# Reading a minibinder's interface with a transposase

The target is a transposase, or possibly one domain of it: MGPEQASELQRRYARRAGPIGLTVEELDFEHFPAKNGFPGIPVKAWIRFPNCAELVDGEVYAWTAKAVEVTWKDGPVTYRTWVWSSAVTRREEMMDRNLGERVKRDSNTE

The starting design is a 65-residue minibinder: MSEEARKKLNELMEKFKAMKEAVRNGEATLEAPEALNKEQEATFKSLGLTPDQKQEFGYLVVFHV

Predicted complex (target, then binder):
């Protein structure tokens, strides 16, 4: 096993310990109550793990004034954790992929 | 809300826009989101925002930025 393969194996083990989300103290739901919504909002999110961070593709179903709960899958496992809202951005192009083909957007008067 | 408060919140929103662009491009540092959150909380406290005003800001960040 080469150094790169060993490093990737170590990262997989670190991810199996689960993501490091915001603590109850950081979330402070008493002063920043959560709201929920459907359908989920497609996002990219920075997720911290014990020894690394990964940019994941996930969905948001819950948020507060300062944080969001991101849900994502890694194989058969579904993860869900809270992160700062600044660590999350919307995934725009994947939202419309299944609505059928794109219609041309030129001036279509002819 | 006062004109100065609106200006400060707009400045904060521009920082969220920049941070989210950096995240989208894979260029954000791991520490930058936490630092921006601390600035957000300090701004909320300094301006004395109501819970509804805080929630509206959060909604804009999630859905419109």
């Amino acid at each position: 096993m080469g150094p790169e393969q060993a490093s990737e194996l170590q990262r997989r083990y670190a991810r199996r310990a689960g993501p490091i989300g915001l603590t109850v103290e950081e979330l402070d739901f008493e002063h920043f109550p959560a709201k929920n919504g459907f359908p989920g909002i497609p996002v990219k999110a920075w997720i911290r793990f014990p020894n690394c961070a990964e940019l994941v593709d996930g969905e948001v179903y819950a948020w507060t004034a300062k944080a969001v709960e991101v849900t994502w899958k890694d194989g058969p496992v579904t993860y869900r954790t809270w992160v700062w809202s600044s660590a999350v951005t919307r995934r725009e192009e994947m939202m419309d992929r299944n609505l059928g083909e794109r219609v041309k957007r030129d001036s279509n008067t002819e | 809300m006062s004109e100065e408060a609106r200006k400060k919140l707009n400045e904060l929103m521009e920082k969220f826009k920049a941070m989210k662009e950096a995240v989208r491009n894979g260029e954000a540092t791991l520490e930058a989101p936490e630092a921006l959150n601390k600035e957000q909380e300090a701004t909320f406290k300094s301006l004395g925002l109501t819970p509804d005003q805080k929630q509206e800001f959060g909604y804009l960040v999630v859905f419109h930025v």

Its first helix lies against target residues Ser86 to Thr89 and Trp46. The second passes Ser86, Trp84 and Lys66, and the third reaches Lys35, Ile41 and Trp63. Every structure and outcome here comes from computation, and none from measurement. Each mutant is compared with the working design, the best so far.

## Around target Ser86 and Trp63

Do p.Lys7Ala, p.Val23Ile and p.Pro33Ala together disrupt association with the target? Prediction: yes, severely. Binder Lys7 has no steady contact, whereas Val23 packs against target Trp46, Ala87 and Thr89, and Pro33 against Ser86 and Ala87. The mutant has no reliable pose, and no single change can be blamed.

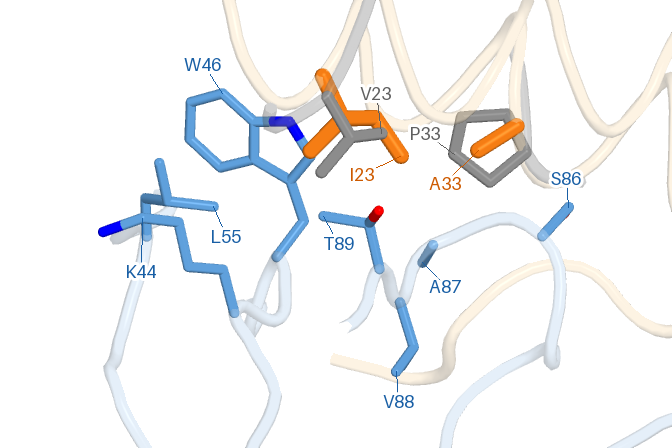
Changes p.Val23Ile and p.Pro33Ala, laid onto the earlier pose near target Trp46 and Ser86 to Thr89, with old side chains gray, new ones orange and target residues blue. The close-ups each come from a single predicted structure, whose polar contacts are dashed; the text goes by what most predictions agree on, which may be fewer bonds.

Briefly: p.Leu36Thr and binding? Prediction: greatly impaired. In helix 2, binder Leu36 rests on target Ser86; with threonine, no dependable pose emerges. A shorter, polar, beta-branched side chain may suit both the contact and the helix poorly.

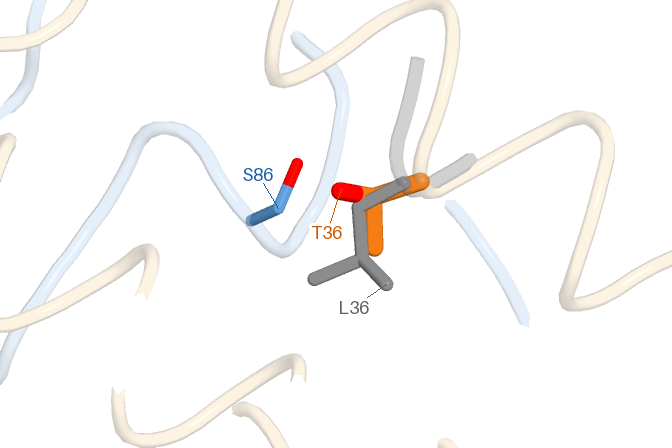
Change p.Leu36Thr beside target Ser86.

Do p.Leu36Phe and p.Phe63His reduce binding? Prediction: yes, they reduce it. Binder Phe36 still meets target Ser86. His63 keeps the packing against target Ile41 and Trp63 and the backbone hydrogen bond to Arg90. These contacts leave the loss unexplained, though histidine is a more polar partner for that hydrophobic patch.

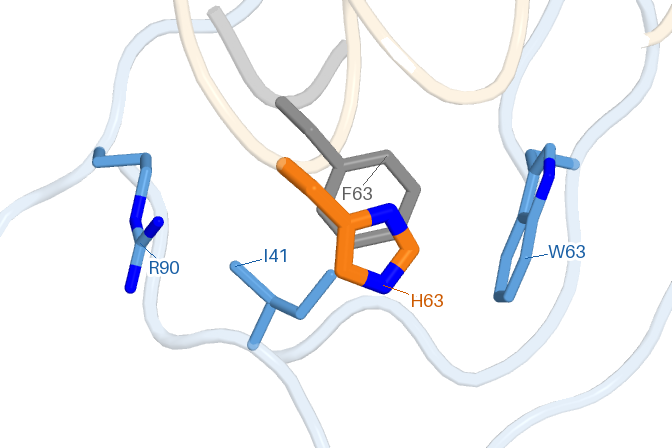
Change p.Phe63His with target Ile41, Trp63 and Arg90.

Does the binder bind better with p.Met19Gln and p.Val23Ile? Prediction: yes, better. In helix 1, Gln19 touches target Ser86 as methionine does. Ile23 keeps valine's partners and adds target Val88, so its extra carbon may fill the site more fully. Both changes enter the working design.

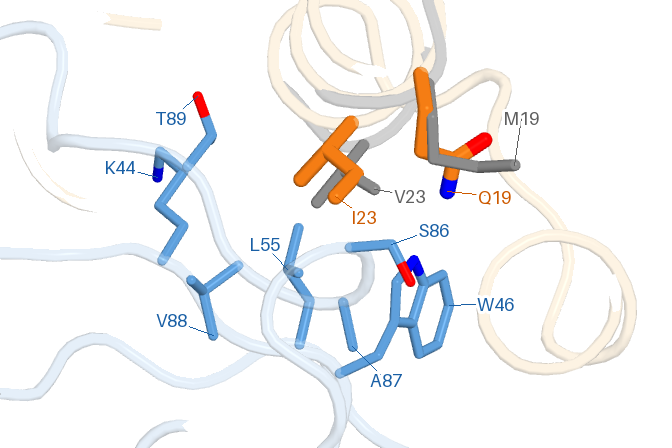
Changes p.Val23Ile and p.Met19Gln near target Trp46 and Ser86 to Thr89.

What happens to binding with p.Lys20Gln, p.Glu41Asp and p.Phe63Ile? Prediction: it probably deteriorates sharply. Binder Gln20 lacks lysine's hydrogen bonds to the target backbone at Ser85 and Val88, and Ile63 loses the ring's packing against target Ile41 and Trp63. Asp41 keeps the salt bridge to target Lys66, making the other changes likelier culprits.

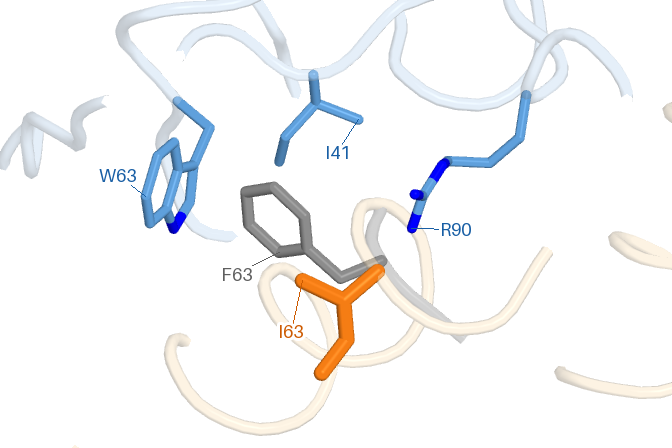
Change p.Phe63Ile with target Ile41, Trp63 and Arg90.

## Target Trp46 and the loops at Lys35 and Ala65

Is the mutant with p.Ile23Leu, p.Ala28Ile and p.Gln55Tyr going to bind worse? Prediction: yes, far worse. Binder Leu23 gives up target Val88 and Thr89, and the loop residue Ile28 loses alanine's contact with Trp46. Tyr55 extends beyond target Lys35 to Ala34 and Pro33, hydrogen-bonding to the latter's backbone. The pose shifts, and the new contacts apparently cannot offset helix 1 slipping off Thr89.

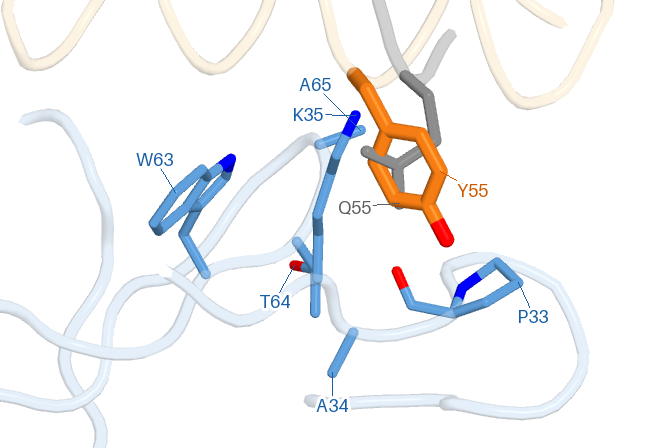
Change p.Gln55Tyr near target Pro33 to Lys35 and Trp63 to Ala65.

Does p.Gln40Glu disrupt association? Prediction: yes, severely. Binder Gln40 packs against target Lys66 and hydrogen-bonds to the Ala65 backbone, while the mutant has no trustworthy pose. Glutamate might look attractive beside a lysine, but it cannot donate a hydrogen bond as an amide can, which may explain the loss.

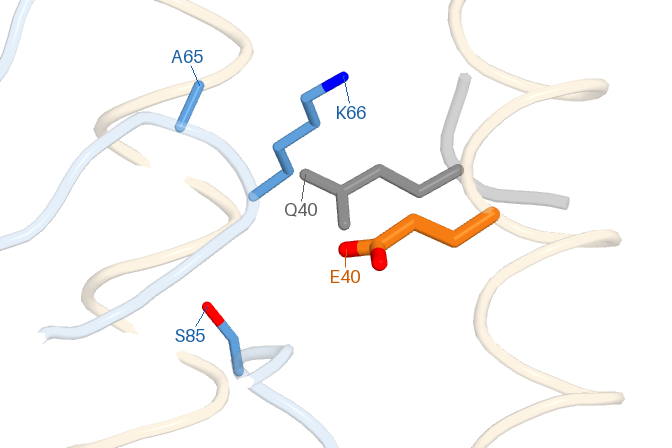
Change p.Gln40Glu near target Ala65, Lys66 and Ser85.

## Helices 2 and 3 along the target

Briefly: p.Pro33Ala and binding? Prediction: greatly improved. Binder Ala33 drops proline's contact with target Trp84 but keeps the backbone hydrogen bond to Ser86 and the packing against Ser86 and Ala87. Binder Leu30 also gains target Arg48. Alanine may let helix 2 settle more comfortably, and it is carried forward. The first mutant also contained it, so its neighbours in the design evidently matter.

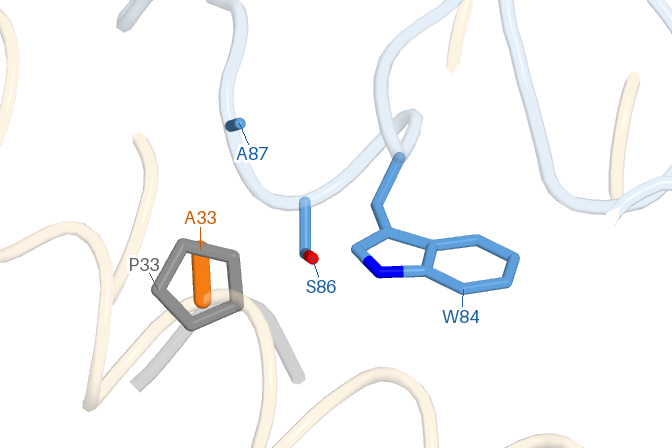
Change p.Pro33Ala with target Trp84, Ser86 and Ala87.

Do p.Leu30Pro and p.Gly58Phe reduce binding? Prediction: yes, greatly. Binder Pro30 trades target Trp46 and Arg48 for Ala53. Where Gly58 only grazes target Ala65, phenylalanine meets Trp63 to Ala65, Val68 and Ser85, but binder Phe44 loses target Phe32. Lost leucine packing or crowding by the new ring could be responsible.

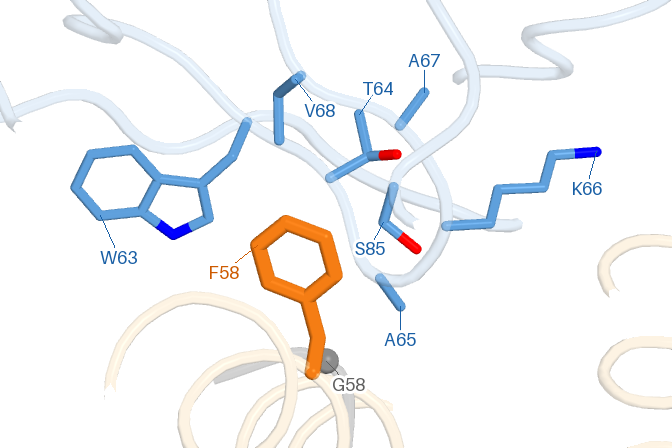
Change p.Gly58Phe near target Trp63 to Val68 and Ser85.

Does the binder bind better with p.Ala28Ser, p.Gln55Met and p.Val62Leu? Prediction: yes, better. Binder Ser28 only brushes target Trp46, losing alanine's backbone hydrogen bond. In helix 3, however, Met55 adds target Trp63 and Thr64 to Lys35, and Leu62 adds Ile41 and Val68 to Trp63. Broader hydrophobic packing plausibly drives the gain. All three changes join the working design.

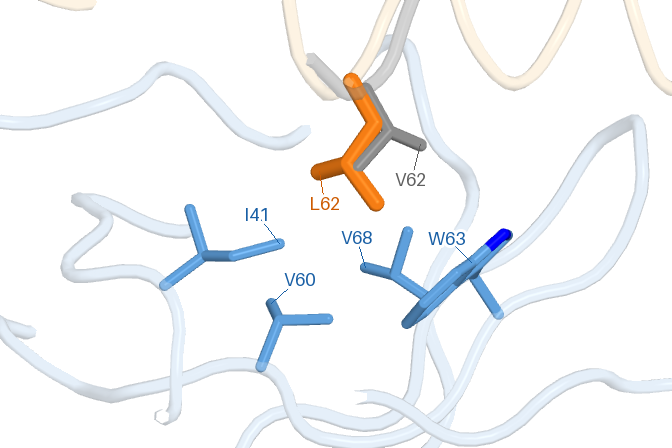
Change p.Val62Leu among target Ile41, Val60, Trp63 and Val68.

## Target Trp84 to Thr89

What happens to binding with p.Gln19Met? Prediction: it probably stays level. Binder Gln19 now hydrogen-bonds to the backbone of target Ser86, which methionine scarcely reaches. That bond seems dispensable, suggesting that Ile23 supplied the earlier gain. The working design keeps glutamine.

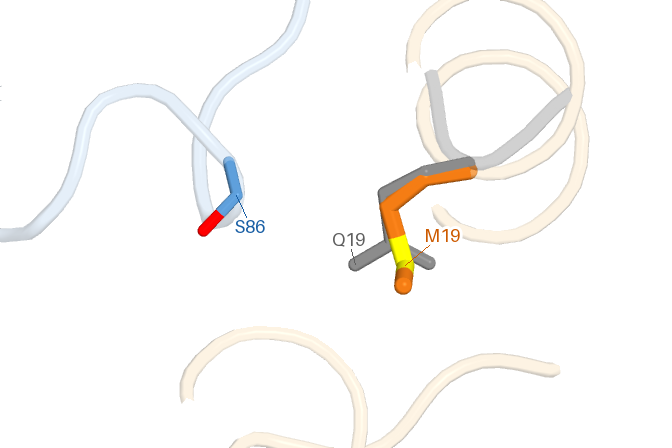
Change p.Gln19Met beside target Ser86.

Is the p.Arg24Pro mutant going to bind worse? Prediction: no, about equally. Proline loses arginine's hydrogen bond to target Thr89 but still packs there, and the backbone of binder Lys20 gains a bond to Thr89, perhaps compensating. Arg24 stays.

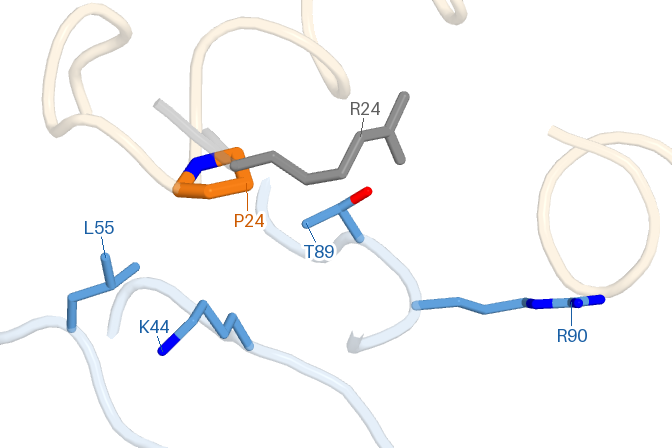
Change p.Arg24Pro near target Lys44, Leu55, Thr89 and Arg90.

Do p.Asn37Gly and p.Glu41Asp disrupt association? Prediction: no, it is essentially unaffected. Binder Gly37 exchanges asparagine's packing against target Trp84 for a backbone hydrogen bond to Ser86. Asp41 touches Trp84 and preserves the Lys66 salt bridge, so either acid seems serviceable. Neither change is kept.

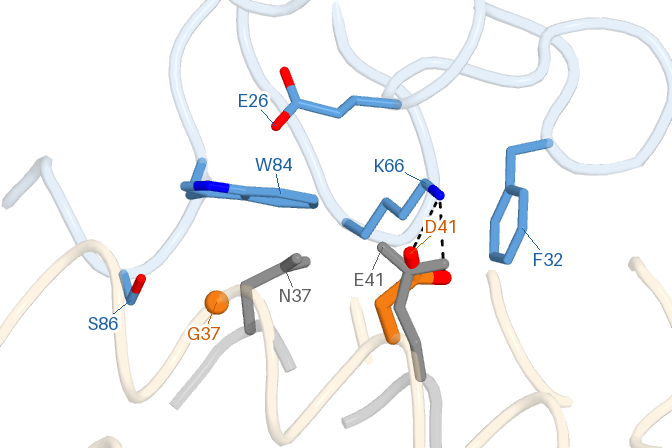
Changes p.Glu41Asp and p.Asn37Gly near target Lys66, Trp84 and Ser86.

## Target Phe32 and Ala65

Briefly: p.Leu36His with p.Phe44Tyr, and binding? Prediction: impaired. Binder His36 largely loses leucine's contact with target Ser86. Tyr44 stays on target Phe32 and adds packing and a hydrogen bond at Ala65. Blame is not isolated, but every mutant replacing Leu36 has fared worse.

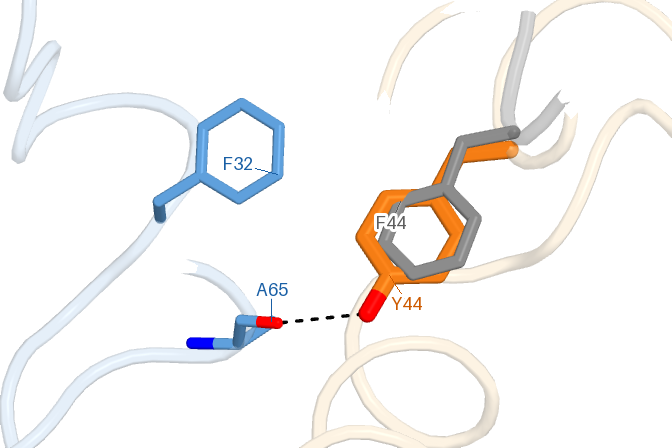
Change p.Phe44Tyr with target Phe32 and Ala65.

Does p.Lys54Tyr reduce binding? Prediction: yes, it reduces it. Tyrosine keeps lysine's contact with target Phe32 and adds Ala65, but may displace binder Phe44, which loses Phe32. Farther away, binder Ile23 loses target Leu55, and binder Glu31 its salt bridge to Arg48.

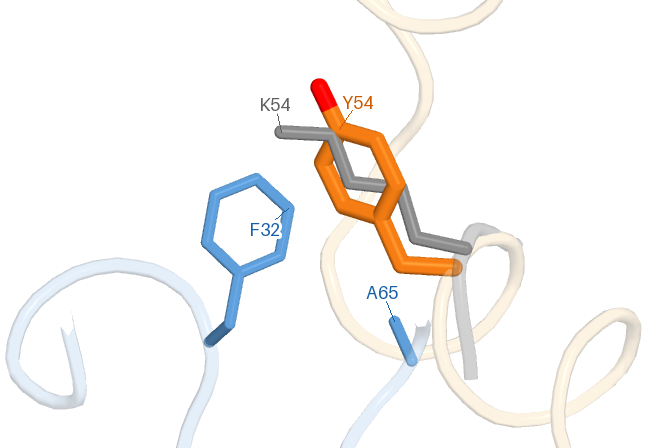
Change p.Lys54Tyr with target Phe32 and Ala65.

Does the binder bind better with p.Gln19His and p.Gly58Lys? Prediction: no, far worse. Binder His19 retains the hydrogen bond to target Ser86, while Lys58 fills glycine's gap against target Phe32, Ala65 and Lys66. The pose shifts: binder Ile23 loses target Leu55 and Val88, and Leu36 leaves Ser86. Bulk at position 58, or positive charge beside Lys66, is a plausible cause.

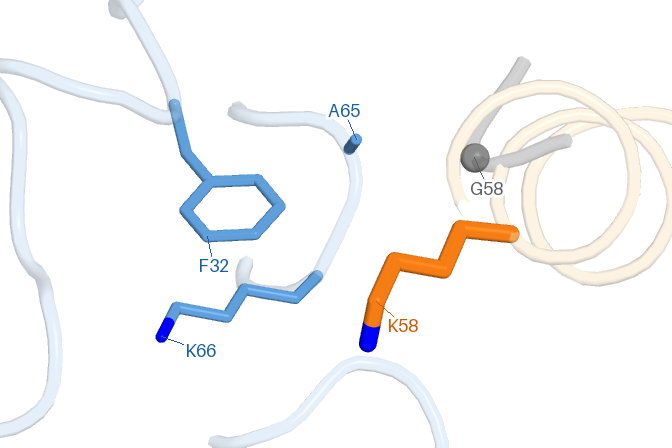
Change p.Gly58Lys near target Phe32, Ala65 and Lys66.

## What this target wants

The best design carries p.Met19Gln, p.Val23Ile, p.Ala28Ser, p.Pro33Ala, p.Gln55Met and p.Val62Leu, and is predicted to bind far better than the start, through a confidently modelled interface: MSEEARKKLNELMEKFKAQKEAIRNGESTLEAAEALNKEQEATFKSLGLTPDQKMEFGYLVLFHV

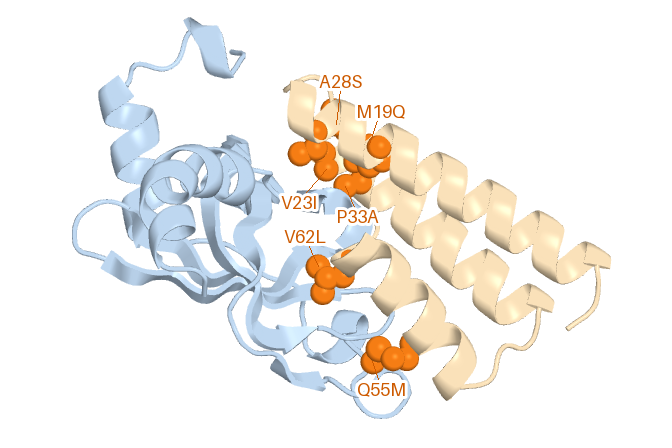
The final complex, with the target pale blue, the binder pale orange and side chains that differ from the start as orange spheres.

The predictions favor hydrophobic packing in two regions. Binder Ile23 and Leu30 cover the surface around target Trp46, while Met55, Leu62 and aromatic Phe63 gather around target Trp63. Much of this evidence comes from combined changes.

Between these regions, single changes support binder Ala33 and Leu36 against target Ser86, and a neutral amide at position 40 for the Ala65 backbone. The favored designs also keep binder Lys20 bonded to the target backbone, an acid at 41 facing target Lys66, and Phe44 and Lys54 against target Phe32. Binder positions 19, 24 and 37 appear more forgiving.

The predictions discourage threonine at binder position 36, glutamate at 40, tyrosine at 54 and, less certainly, large side chains at 58. New contacts appear to help only when the existing ones stay seated.